Designing a minibinder for a bacterial 3-hydroxyacyl-ACP dehydratase

The target sequence: MSLVNKQITDLVKNNLEYHDKTLCTKIKFDKSFVGFSGHFPDNPVLPGVIMIKVMTVMYELFKEKKYRLAQIKQAKFIEPILNDAIVNFFITINSENDNIILQGKILKSEKIVSKISLVLQEKLL

The starting binder, 86 residues long: MPRVRLHVDVVAYQDDDGSRTLKADIRPSRDVPVDEEVIEEAVSEFARALALASNGPPSSEVRRFTNEFAYEFIQDAVDEARRRAR

The site on the dehydratase includes a strand running through I72, A75 and F77, a largely nonpolar helical patch around V49, and loops containing H39 and P47. The binder lays its second strand along the target strand and sets its helices beside it. Every structure and binding outcome here comes from computation, not from experiment. Mutations always refer to the binder, and each variant is made from and compared with the running best, initially the starting design.

Binder V62 rests against target G35 and P47. What does V62Q do?

Result: Computed binding is about the same, and the starting design stays. Glutamine keeps the P47 contact and hydrogen-bonds to the target backbone at G35 and V45. These bonds may only repay the cost of taking an amide out of water.

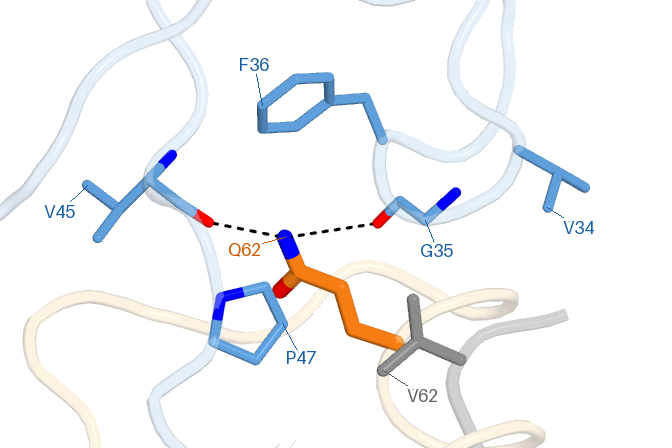
V62Q near target G35, V45 and P47, with the old side chain gray, the new one orange and target residues blue. Dashes in these pictures mark polar contacts in a single prediction; the description keeps to bonds found in a majority of the models.

Binder D15 grazes target K76, D25 meets Q71, S54 hydrogen-bonds to the G48 backbone, and R83 lies against L124. How does D15Q/D25T/S54W/R83N fare?

Result: It is predicted to bind more weakly. Threonine gains a hydrogen bond to target Q71, but positions 15 and 83 draw away. Tryptophan covers target P47, G48 and F77 without serine's hydrogen bond, a plausible but unisolated cause.

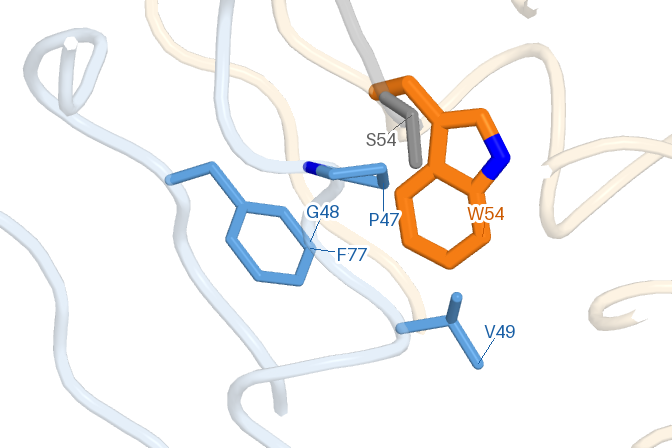
S54W beside target P47, G48, V49 and F77.

Binder F65 and F69 cover the target patch around V49 and K53, E68 brushes S2 and N5, and D76 forms a salt bridge with K123. What follows from F65L/E68K/F69N/D76P?

Result: Computed binding falls sharply and the binder shifts. Most of the patch is uncovered and the salt bridge disappears. Losing both rings probably hurts, as may a proline within the helix.

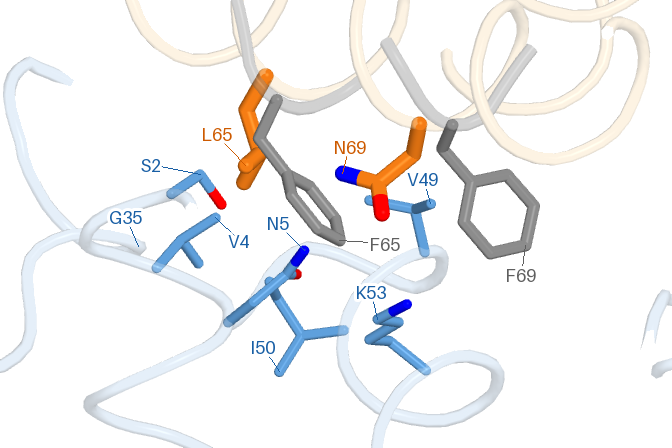
F65L and F69N near target V4, V49, I50 and K53.

Binder T21 touches target Q74, A24 pairs with I72 through the backbone, and N55 and P57 skim V45 and F40, respectively. What about T21Y/A24S/N55L/P57Y?

Result: The variant is predicted to bind much more weakly, and no reliable arrangement of the complex emerges. Bulkier side chains might crowd the strand or loop, but there are no dependable contacts to check.

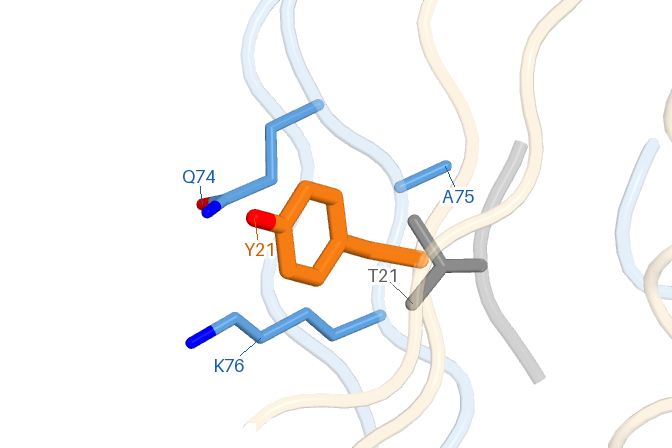
T21Y beside target Q74, A75 and K76.

Binder S19 lies against target K76 and I78, and F46 against I72, while S59 and A77 lightly touch S37 and R68. How does S19Y/F46Y/S59I/A77W compare?

Result: Computed binding goes down a long way. Both tyrosines keep the old partners and isoleucine reaches target G38 and F40, while binder K23 and V62 lose touch with Q74 and G35. These modest changes do not explain so large a drop.

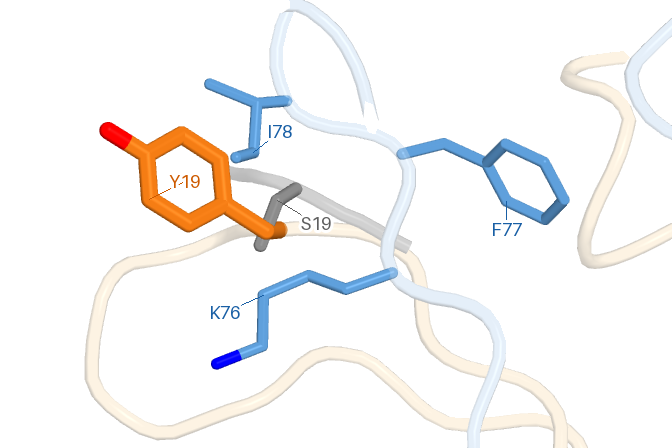
S19Y beside target K76, F77 and I78.

Binder F65 and F69 cover the target's V49 patch, D76 pairs with K123, and E80 meets R68. What happens with F65M/F69M/D76E/E80D?

Result: Predicted binding is far weaker. The methionines retain most partners, though target L69 is lost, and the salt bridge survives while position 80 recedes from R68. Flexible chains may fill the patch less well than rigid rings, although the acidic swaps could contribute.

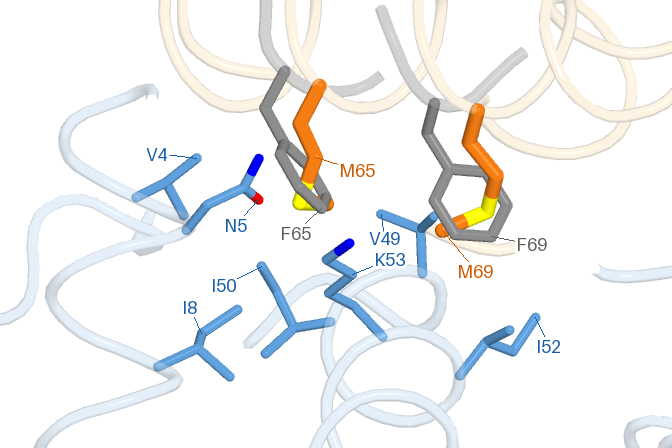
F65M and F69M near target V4, V49, I50, I52 and K53.

Binder S59, in a loop, only brushes target S37. What is the effect of S59A?

Result: Computed binding holds level, so the mutation is not kept. Alanine settles against target G38, suggesting that the hydroxyl contributes little in this design.

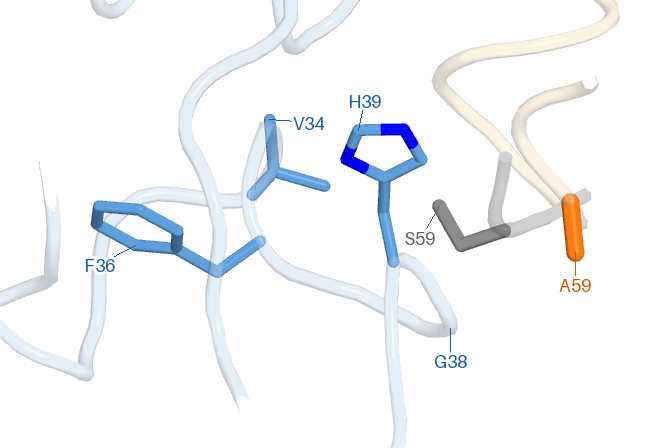
S59A near target V34, F36, G38 and H39.

Binder E61 and E80 contact target V34 and R68, while D17 and R84 graze K76 and Q121. Where does D17E/E61R/E80P/R84Y land?

Result: Computed binding drops steeply, and the binder cannot be placed with confidence. Proline may disrupt the second helix, and the charge reversal at 61 is another suspect.

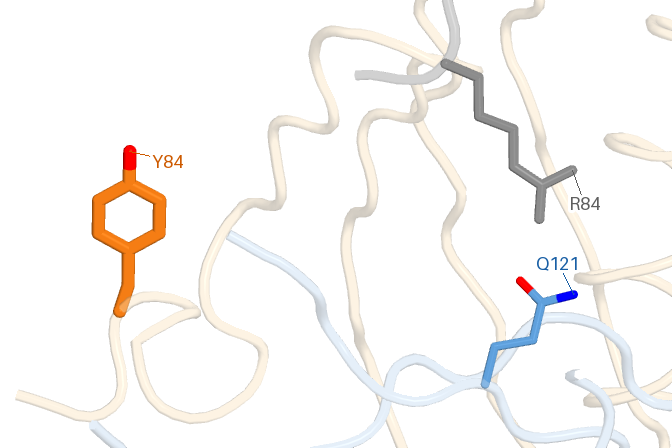
R84Y near target Q121, with the variant overlaid on the earlier design's pose.

Binder D25 meets target Q71, F46 meets I72, R84 grazes Q121, and P58 has no lasting partner. What does D25N/F46M/P58G/R84E do?

Result: It is predicted to bind more tightly and becomes the running best. Asparagine keeps target Q71, positions 46 and 84 lose contact, and glycine approaches G38, H39 and F40. Binder S54 gains hydrogen bonds to target H39 and V49, and binder F73 reaches I72. A more flexible loop may settle closer, but no single mutation can be credited.

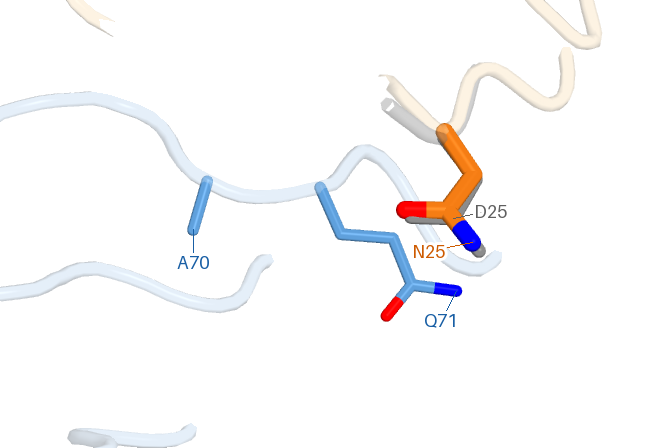
D25N beside target A70 and Q71.

Binder A24 shares a backbone hydrogen bond with target I72 and also nestles against it. How does A24V fare?

Result: There is no real change in computed binding, and alanine stays. Valine preserves both interactions, so this small nonpolar residue, well suited to strands, apparently fits without adding much.

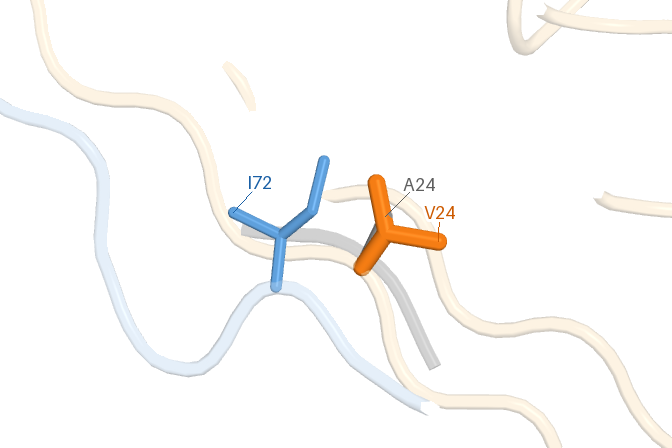
A24V beside target I72.

Binder D17 grazes target K76, A53 touches F77, F73 spans L69 through I72, and D76 meets R68 and K123. What comes of D17F/A53V/F73S/D76S?

Result: Predicted binding is much weaker, with no trustworthy placement on the target. The serines remove a broad nonpolar surface and a paired charge, which likely matters, though the other mutations may share the blame.

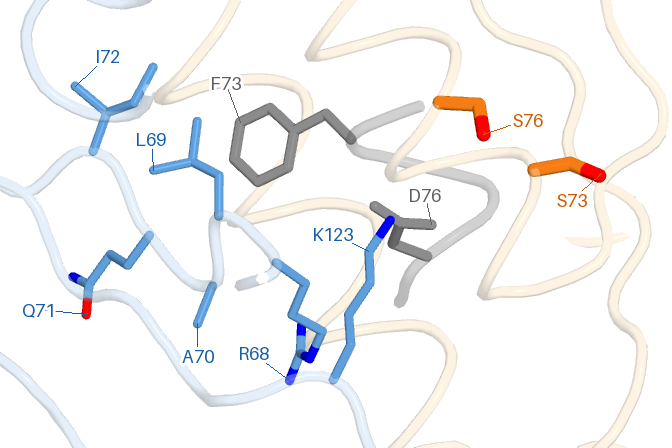
F73S and D76S near target R68 through I72 and K123, with the variant overlaid on the earlier design's pose.

Binder N25 lies against target Q71. What does N25T change?

Result: Computed binding hardly moves, and asparagine stays. Threonine hydrogen-bonds to Q71, but water may satisfy these groups about equally well. This also makes threonine a less likely culprit in the earlier D25T combination.

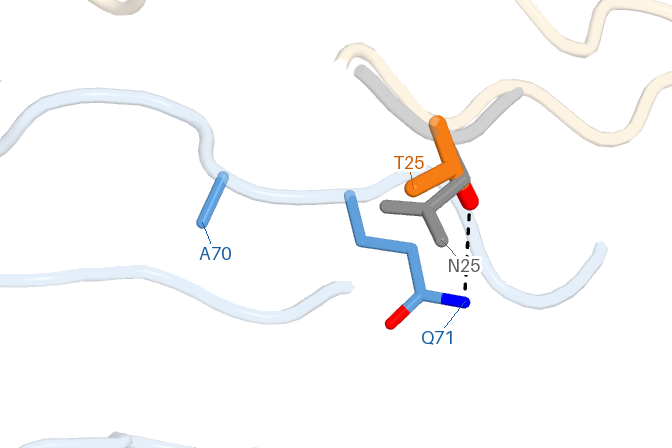
N25T beside target A70 and Q71.

Binder K23 and A24 contact target Q74 and I72, D15 grazes K76, and N55 skims H39, F40 and V45. How does D15E/K23R/A24V/N55S compare?

Result: The variant is predicted to bind about as well and is not kept. Arginine adds a hydrogen bond to target Q74, while binder S54 loses its bond to H39. The gain and loss may cancel.

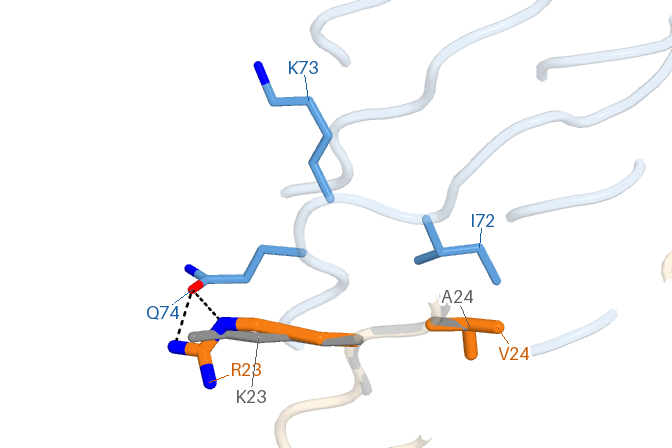
K23R and A24V along target I72, K73 and Q74.

Binder D17 grazes target K76, A53 touches F77, E68 hydrogen-bonds to S2, and E80 meets R68. What about D17E/A53L/E68L/E80D?

Result: Computed binding goes down. Aspartate forms a salt bridge with target R68, but positions 17 and 68 lose contact. Leucine at 53 finds no partner beyond target F77, so its bulk may crowd the site, though this is not tested alone.

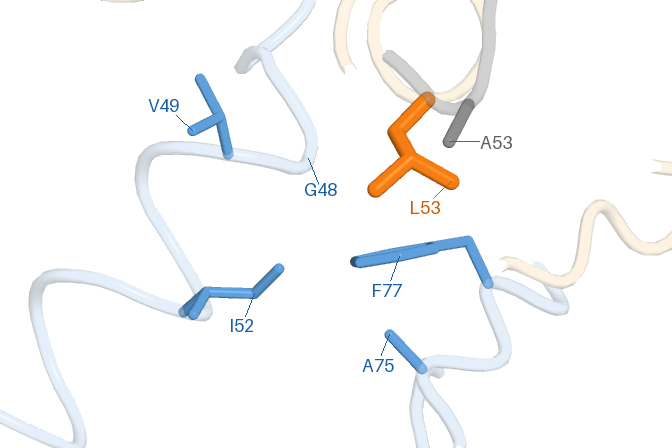
A53L near target G48, V49, I52, A75 and F77.

Binder A24 sits against target I72, their backbones paired. What is the effect of A24H?

Result: The variant is predicted to bind far more weakly. The backbone bond remains, but the close packing with I72 is gone. A polar ring probably suits this nonpolar neighbor poorly.

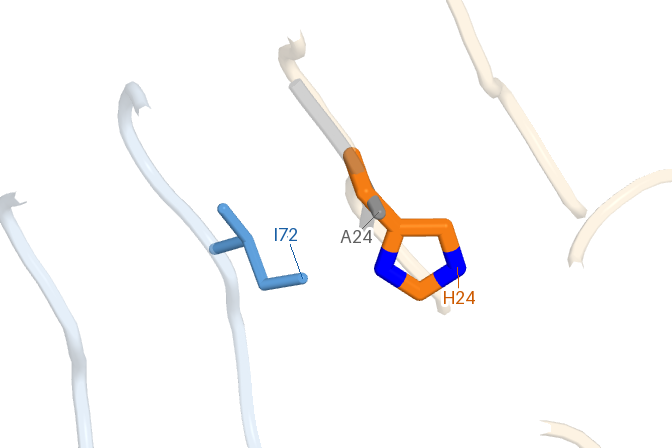
A24H beside target I72.

With binder A24 still paired with and touching target I72, what does A24Y do?

Result: Computed binding declines, though less than with histidine. Tyrosine keeps both interactions, but binder F73 loses its contact with I72. The ring may intrude where alanine and valine fit, with its larger nonpolar face perhaps softening the cost.

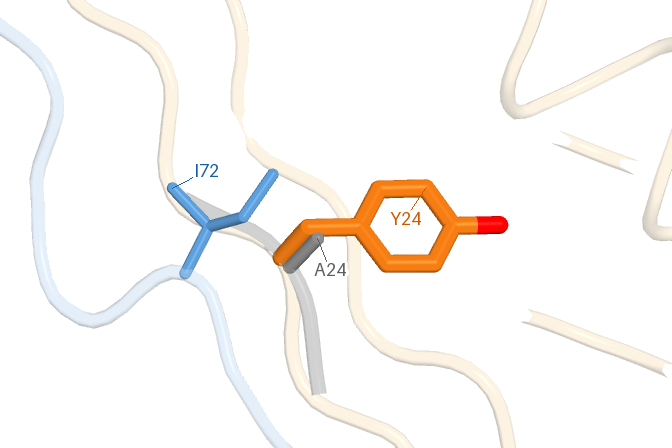
A24Y beside target I72.

Binder R20 pairs with the backbone of target F77, N55 skims the H39 loop, S59 now hydrogen-bonds to S37, and F73 spans L69 through I72. How does R20Q/N55M/S59A/F73Y fare?

Result: Computed binding plunges and the binder changes position. Glutamine keeps the backbone bond, but positions 59 and 73 disengage, and binder S54 loses its bonds to target H39 and G48. Tyrosine's hydroxyl may be hard to accommodate, although the loop mutations could also drive the shift.

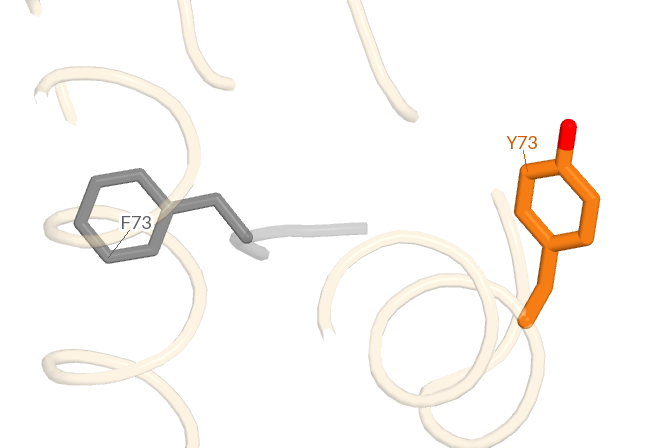
F73Y, with the old binder overlaid on the new pose and no target residue near enough to draw.

Binder T66, in the second helix, makes only glancing contact with target V49. What follows from T66I?

Result: Computed binding goes up, and this variant becomes the running best. Isoleucine still only grazes V49, while binder L22 gains contact with target I72. The benefit may be indirect, with a more nonpolar residue firming the binder's packing beside F65 and F69.

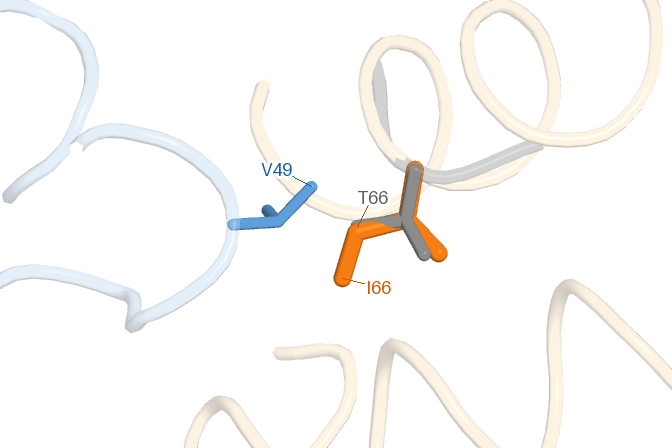
T66I near target V49.

Binder S54 touches target P47 and hydrogen-bonds to H39 and the backbone of G48 and V49. What does S54T do?

Result: It is predicted to bind more weakly, so serine stays. Threonine keeps the H39 bond and touches G48 and V49, but no longer hydrogen-bonds to them. Its methyl likely prevents the hydroxyl from lining up, consistent with the bond lost earlier to tryptophan.

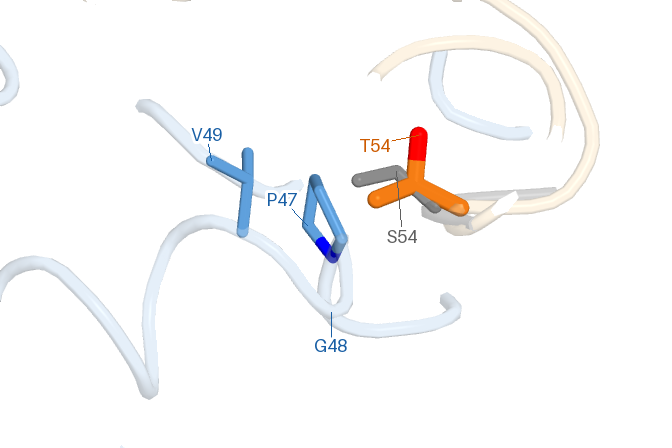
S54T beside target P47, G48 and V49.

The best design overall carries D25N/F46M/P58G/T66I/R84E. It is predicted to bind more tightly than the start, with a confidently modelled interface.

Its sequence: MPRVRLHVDVVAYQDDDGSRTLKANIRPSRDVPVDEEVIEEAVSEMARALALASNGPGSSEVRRFINEFAYEFIQDAVDEARREAR

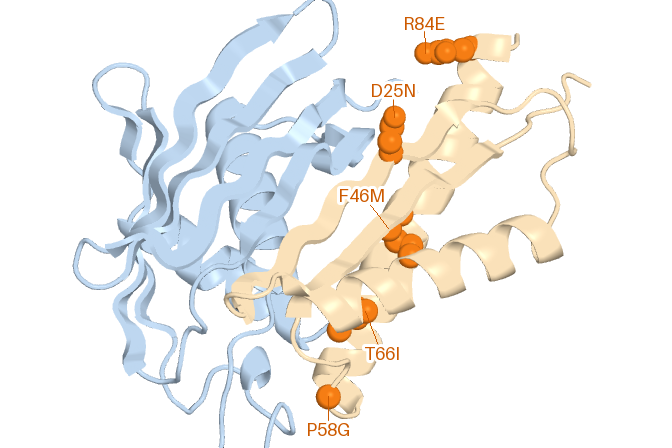
The final complex, with the target pale blue, the binder pale orange and side chains that differ from the start shown as orange spheres.

The predictions favor a binder that pairs R20, L22 and A24 with the target backbone at F77, A75 and I72. Position 24 needs a small nonpolar side chain, alanine or valine, rather than a ring. Position 54 favors serine, which hydrogen-bonds to the backbone of target G48 and V49, and even threonine lowers computed binding. Isoleucine is preferred to threonine at 66.

Evidence from combined mutations also favors phenylalanines at 65, 69 and 73, covering the target's V49 patch and L69 through I72. It is consistent with keeping alanine at 53, a flexible glycine at 58, and an acidic residue at 76 facing target K123. Extra hydrogen bonds from positions 23, 25 and 62 bring no predicted gain. The changes to avoid are those that replace the phenylalanines, crowd positions 24 or 54, or put proline in the second helix.